Designing a minibinder against a DUF2948 family protein

The site on this target, a DUF2948 family protein from Alphaproteobacteria, poses a mixed chemical problem. Its strands and loops present nonpolar patches, polar backbone groups and charged side chains close together. A binder has to cover the greasy parts while compensating any polar group that it cuts off from water.

Target sequence: MTKGLKLKAQDKDDLTIISAYLQDAITIVADFNFNPNTRIFATMLNRYLWEEHKNSTNKDGKRSCQRIRTGFHFENIIRVSSYNFSHKDKQRVLELLVIDTKVLVNGNVAIDFIFAGDEVIRLEAELIEASMQDIGKPYPAACHPKHKVLDNLTE

Starting binder sequence: NDPDLDPNGWYILRFSNSERLINAYKEGIRELEEDPDTSEEALDDARTLLETFIKIFGEEKLFQ

A model of the two together, with the target as the first chain:
């Protein structure tokens, strides 16, 4: 029985771990969703299965690189904003590089999703509360070159 | 000119109700249901999450 990743984050260090698993994850602007009444921001990403990378050779000796649909949502979000792209550009494809956090002057946290095209989406949160959960089955994808962050985690 | 663009160059996302998100979760769950290797726990977790998001984001606008 295969079980996908299910991770929660309650602080910056937890988000750093999630950020490593989401390196090079692909999403589209149309999958960003925010409800200001419930203060929930939700998205879906196609994350690369970095944890299976070393052992992803099939029986033919070919490298089997995979992605999986991953749900990711935050609670306690009071504001969502984007830089270098408009949220109206629904068909824009984004590749996640890193999730970074800053404590703002008012004590809130800015949670920045930094994408490969210098696009940023910022969540302003009263506190960090996030959940990441794989949904769907792994599927074949192009193999990626090594990345320092995830290579260090797997070594 | 853009009412969502602030003076510092940030676009403000106010409310978004994306049927695409709900459909993406539904597609993932169908994949889990059709996969004999899926654990019952993984399937139950995914269904619970979908039910929660339908309540938050409103499914009626997303289906015929």

The binder has 64 residues and meets the site with a long N-terminal loop and two helices. Every structure and binding effect described here is predicted by computation, not measured. Each step mutates the parent, meaning the best design so far, and is judged against it. Mutations always refer to binder positions.

Step 1. Y11W enlarges an aromatic residue in the binder's loop. Tyr11 forms a backbone-to-backbone hydrogen bond with target Ser82 and rests against target Phe85 and Ser86. Under the Y11W variant, interaction with the target is predicted to be favoured. Trp11 keeps these contacts and also reaches target His87, although binder Ser16 loses a hydrogen bond to the backbone of target Phe34. The broader indole ring probably covers this target loop more fully. The variant becomes the parent.

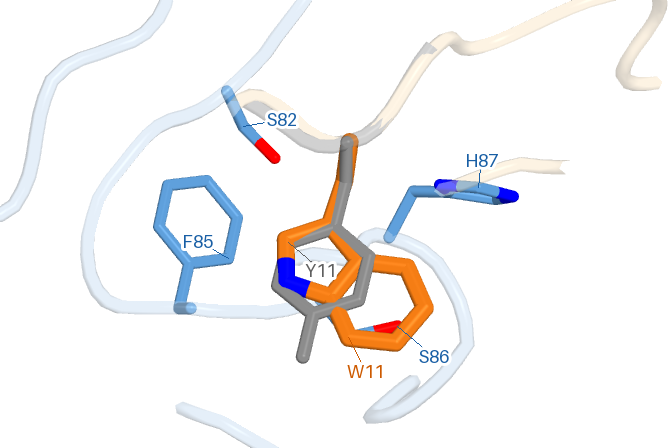
Y11W beside target Ser82, Phe85, Ser86 and His87, with the old side chain in gray, the new one in orange and target residues in blue. Throughout, dashed lines are the polar contacts of just the one model drawn; the text counts only contacts that most of the models share.

Step 2. R14Y replaces a loop arginine that only grazes target Phe34 and Pro36. Following R14Y, the binder is expected to bind far less tightly. Tyr14 just brushes Phe34, while binder Asp4 and Trp11 lose their packing against target His87. The slight contacts at position 14 do not explain so large a drop, which may instead reflect a disturbed binder loop. The parent stays.

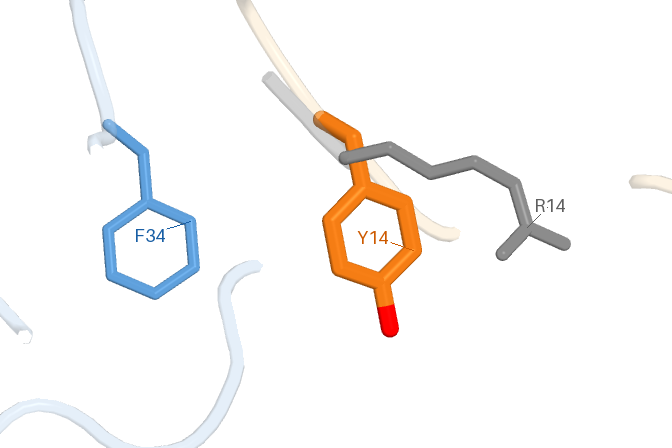
R14Y near target Phe34.

Step 3. D4N and L21M come together. In the loop, Asp4 hydrogen-bonds to target His87, forms a salt bridge with target Lys88 and lies against both. In the first helix, Leu21 sits on target Asn33, Thr43 and Met44. The predicted takeaway for the pair is that binding holds about steady. Asn4 makes no lasting target contact. Met21 trades Met44 for target Ala42 and gains a hydrogen bond from its backbone to target Asp31. A loss may offset a gain, or both mutations may matter little; the pair cannot tell us which. Neither is kept.

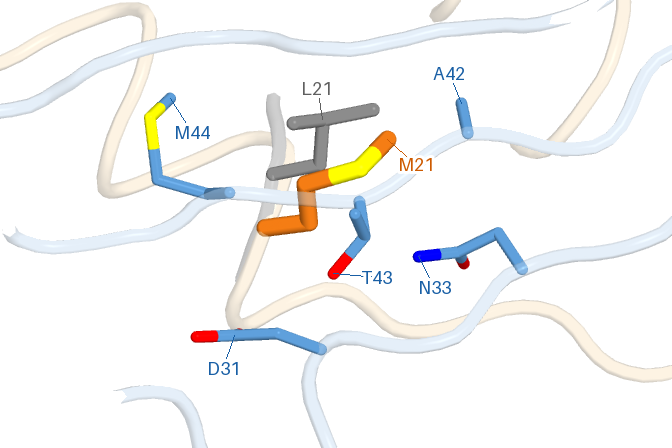
L21M among target Asp31, Asn33, Ala42, Thr43 and Met44.

Step 4. S16V swaps a small polar loop residue for a branched nonpolar one. Ser16 donates a hydrogen bond to the backbone of target Phe32, and its own backbone pairs with that of target Phe34. Under S16V, modelled binding to the target is better. Val16 retains only the backbone pairing, so its own contacts do not account for the gain. Valine prefers an extended backbone, however, and may hold this segment in a shape suited to pairing with the target strand. S16V joins Y11W in the parent.

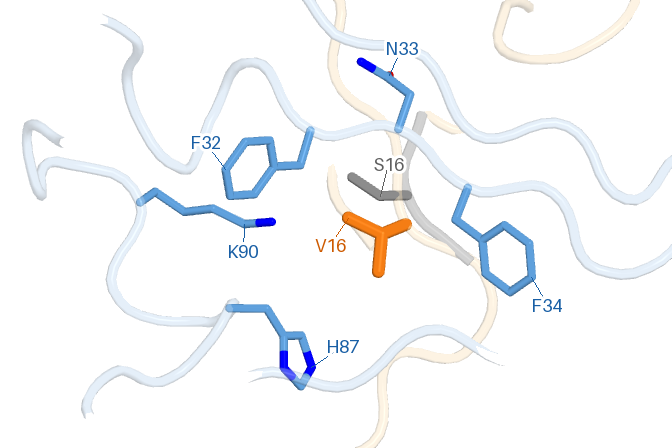
S16V with target Phe32, Asn33, Phe34, His87 and Lys90.

Step 5. L13A shortens a loop side chain. Leu13 pairs its backbone with that of target Val80 and nestles against target Val80, Ser81 and His87. If we introduce L13A, what we expect to see is much looser binding. Ala13 keeps the backbone bond and still touches Val80 and Ser81, but cannot reach His87. Binder Trp11 also loses His87, and binder Asp4 loses its salt bridge to target Lys88. Leucine's bulk seems to fill a space around which neighbouring contacts are organised. The mutation is dropped.

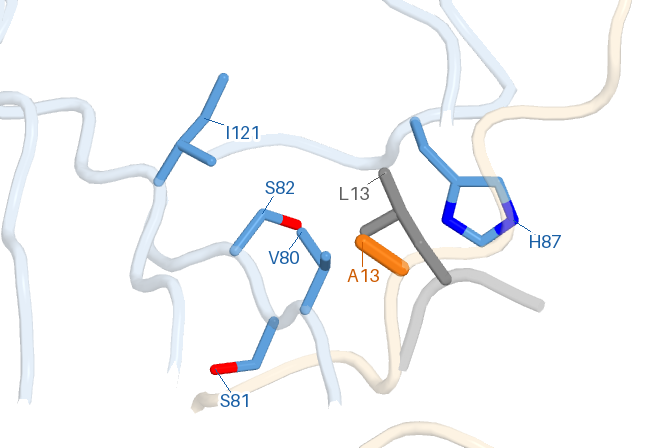
L13A among target Val80, Ser81, Ser82, His87 and Ile121.

Step 6. T48S removes a methyl group in the second helix, where Thr48 has no persistent contact with the target. The T48S variant's predicted engagement with the target remains about steady. Ser48 makes no lasting contact either, so the methyl group presumably contributes little to the interface. The parent keeps Thr48.

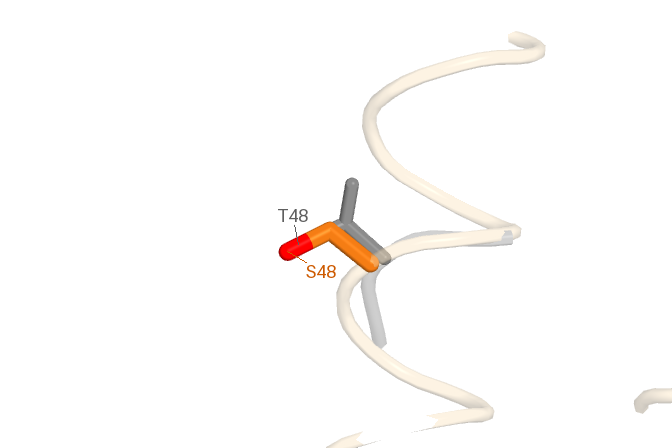
T48S, with no target residue close enough to be drawn.

Step 7. T52S makes the same substitution one helical turn along, at a threonine that also stands clear of the target. Under the T52S variant, interaction with the target is expected to be essentially unaffected. Ser52 stays clear too, and no contacts change elsewhere, which suggests that this position has little direct role in recognition. The parent is unchanged.

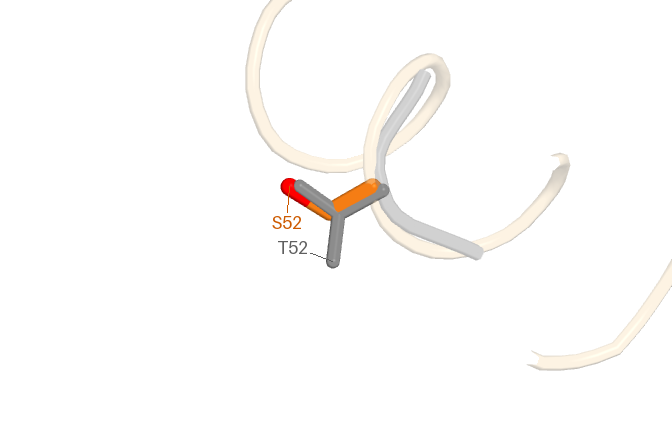
T52S, with no target residue near enough to be shown.

Step 8. F15N puts a small amide in place of a loop phenylalanine that leans on target Asn35 and Pro36. Following F15N, the binder is predicted to bind about as tightly as the parent. Asn15 keeps Pro36 and gives up Asn35, while binder Arg20 gains packing against target Ile28 and Asp31. The aromatic ring therefore appears dispensable here, but with no clear gain the parent retains Phe15.

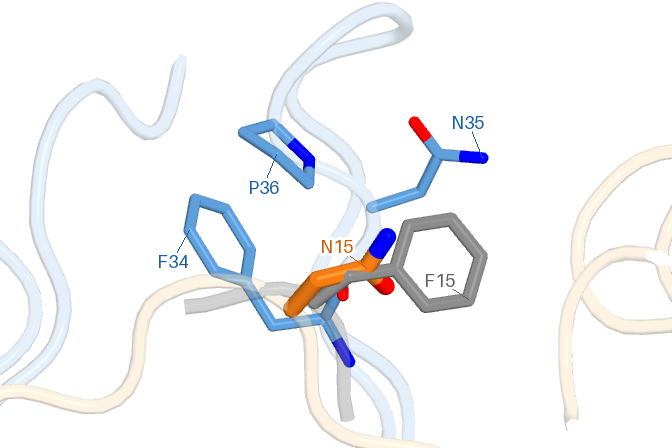
F15N beside target Phe34, Asn35 and Pro36.

Step 9. F15I replaces the same ring, again resting on target Asn35 and Pro36, with a branched aliphatic side chain. The computed takeaway for F15I is that binding deteriorates sharply. Ile15 touches only Pro36, and binder Trp11 loses target His87. Since asparagine also gives up Asn35 and is tolerated, that lost contact is an unlikely cause. Isoleucine branches right next to the backbone, at the beta carbon, and may strain the loop at this position in a way that phenylalanine and asparagine do not. The mutation is discarded.

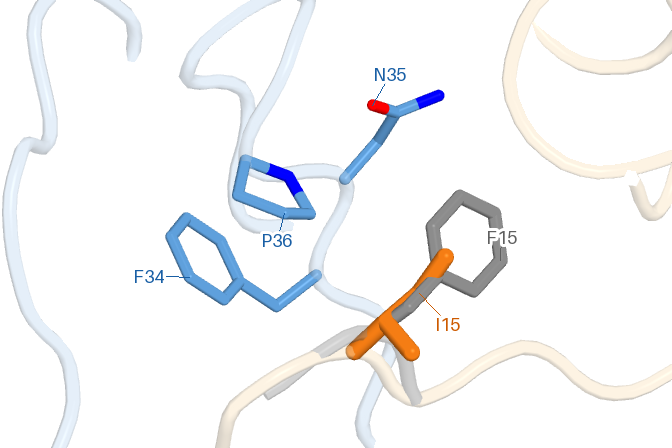
F15I beside target Phe34, Asn35 and Pro36.

Step 10. R14W returns to the arginine that skims target Phe34 and Pro36. Under R14W, predicted binding to the target is far worse. Trp14 hardly meets Pro36, and binder Trp11 gains target Phe85 but loses target His87. As with tyrosine, the direct contacts explain little. The loop may need arginine's charge or flexibility, or may simply accommodate a bulky ring poorly. Arg14 stays.

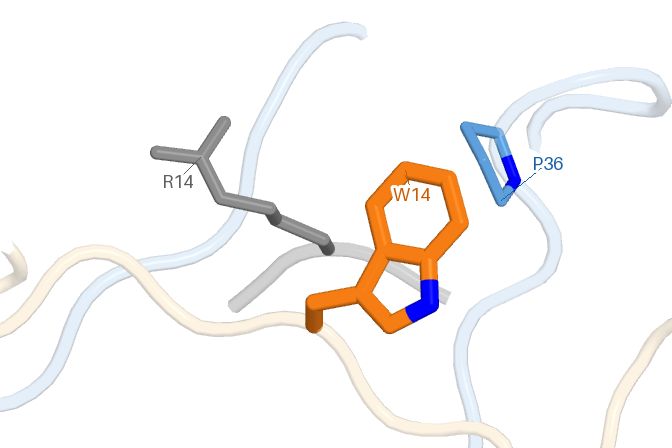
R14W near target Pro36.

Step 11. E31Y and A42S are made together. In the first helix, Glu31 forms a salt bridge with target Arg69, lies along target Gly136 and Lys137, and hydrogen-bonds to the Lys137 backbone. In the second helix, binder Ala42 uses its backbone to hydrogen-bond to target Gln133. If we introduce both mutations, what the model shows is tighter binding. Tyr31 gives up the salt bridge and hydrogen bond but still covers Gly136 and Lys137, and Ser42 keeps the bond to Gln133. Elsewhere, binder Asp6 gains a salt bridge with target Arg79, and binder Trp11 regains target Phe85. A flat ring may suit the surface at a glycine, and serine may steady the start of its helix, but neither mutation is tested alone, so neither can take the credit. Both enter the parent.

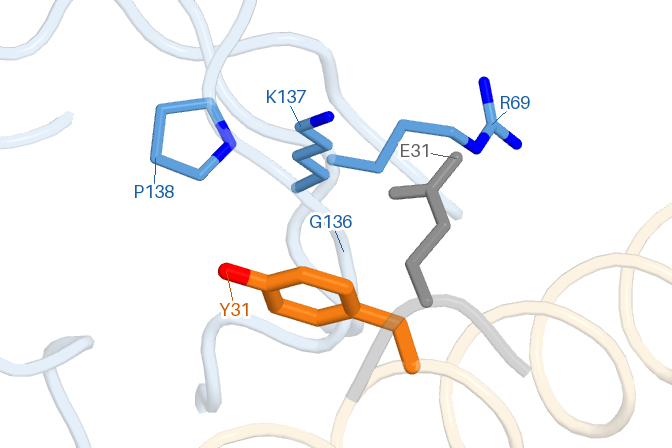
E31Y with target Arg69, Gly136, Lys137 and Pro138.

Step 12. E41F replaces a charged residue in the second helix with an aromatic one. Glu41 forms a salt bridge with target Lys6. The E41F variant's engagement with the target is predicted to fade. Phe41 finds no stable partner on the target, so the likely cost is an ion pair lost with no packing at this position to replace it. The parent keeps Glu41.

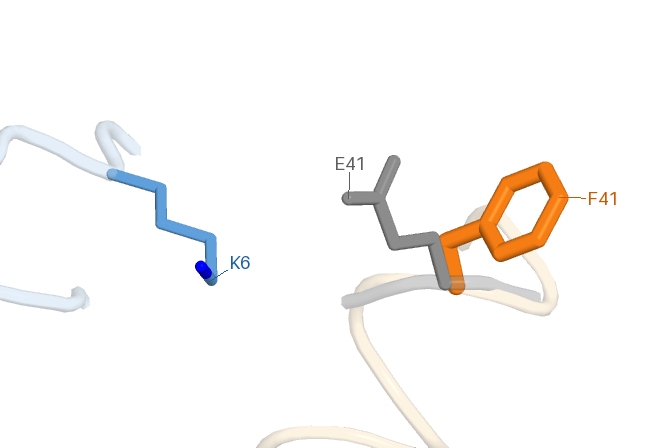
E41F near target Lys6.

Step 13. F15I is tried on the updated parent, where Phe15 still lies against target Asn35 and Pro36. Under this variant, interaction with the target is expected to be disfavoured. Ile15 again touches only Pro36, binder Trp11 again loses target His87, and the salt bridge from binder Asp6 to target Arg79 disappears. The penalty is milder than in step 9, but its recurrence supports the idea that isoleucine unsettles the loop. Phe15 remains.

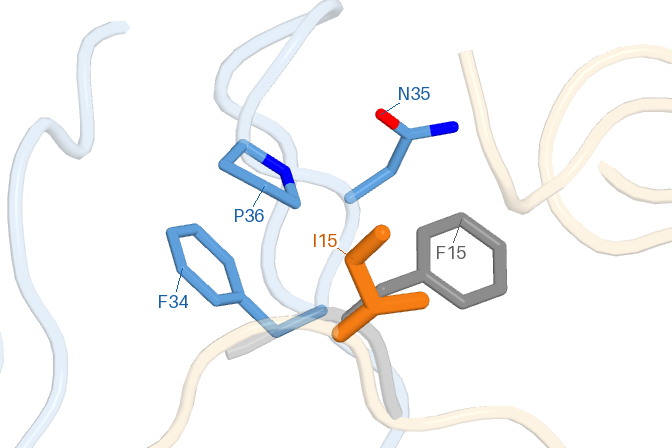
F15I in the updated parent, beside target Phe34, Asn35 and Pro36.

Step 14. W10Q exchanges a large ring in the loop for a flexible polar side chain. Trp10 spreads across target Ser81, Ser82, Tyr83, Val120 and Arg122. Following W10Q, the binder is predicted to bind much less tightly. Gln10 offers only a backbone-to-backbone hydrogen bond with Ser82, and the binder shifts on the target. Binder Trp11 picks up target Arg79, Val80 and Ser81, while the salt bridges from binder Asp2 to target Lys88 and from binder Asp6 to Arg79 break. The indole of Trp10 probably anchors the loop and sets its position along the strand. The mutation is not kept.

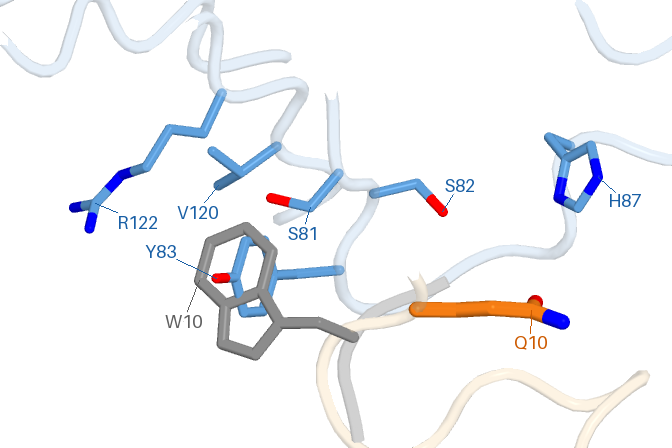
W10Q with target Ser81, Ser82, Tyr83, His87, Val120 and Arg122.

Step 15. L13A is also tried on the updated parent, in which Leu13 still pairs with the backbone of target Val80 and contacts target Val80, Ser81 and His87. The predicted takeaway for L13A is that binding deteriorates greatly. Ala13 preserves the backbone bond but falls short of His87, and binder Asp4 and Asp6 lose their salt bridges to target Lys88 and Arg79, respectively. Together with step 5, this suggests that backbone pairing here needs the support of a substantial side chain. The parent keeps Leu13.

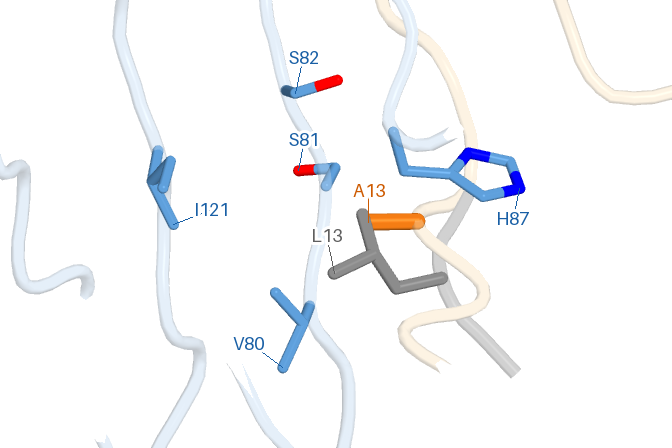
L13A in the updated parent, among target Val80, Ser81, Ser82, His87 and Ile121.

Step 16. F57L trades an aromatic side chain for a smaller aliphatic one in the second helix. Phe57 presses against target Asn33, Phe34, Asn35, Ile40 and Ala42. Under F57L, computed binding to the target is worse. Leu57 holds no consistent contact with the target, and nearby binder Phe53 loses target His73. Being nonpolar is apparently not enough here, since leucine lacks the ring's reach and flat face. The parent stays.

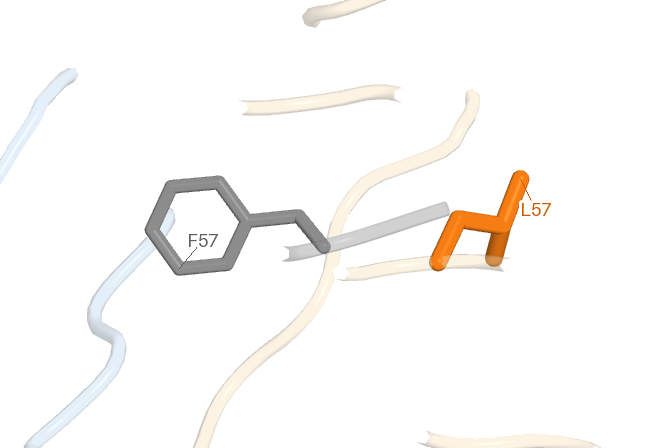
F57L, with the old binder laid onto the new pose and no target residue close enough to be drawn.

The best design overall is the one from step 11, carrying Y11W, S16V, E31Y and A42S. It is predicted to bind far better than the starting design, and its interface is modelled with confidence.

Final binder sequence: NDPDLDPNGWWILRFVNSERLINAYKEGIRYLEEDPDTSEESLDDARTLLETFIKIFGEEKLFQ

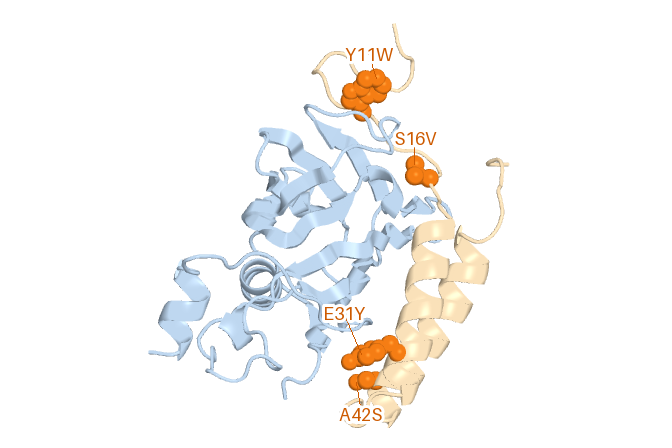
The final complex, with the target in pale blue, the binder in pale orange and side chains that differ from the start as orange spheres.

For this target, the predictions favour a binder loop that pairs its backbone with target Ser82, Val80 and Phe34 and supports that pairing with well-fitted nonpolar side chains. That means a broad ring at binder position 10 over target Tyr83, Val120 and Arg122, tryptophan at 11 against the target loop from Phe85 to His87, leucine's bulk at 13, and valine over serine at 16. In the helices, they favour phenylalanine at 57 against the target patch around Phe34 and Ile40, an acidic residue at 41 facing target Lys6, and Tyr31 with Ser42, supported only as a pair. Binder positions 48 and 52 tolerate serine, and 15 tolerates asparagine. The predictions argue against shrinking the side chains at binder positions 10, 13 and 57, placing isoleucine at 15, or putting an aromatic ring at 14 or 41, where it finds little to pack against.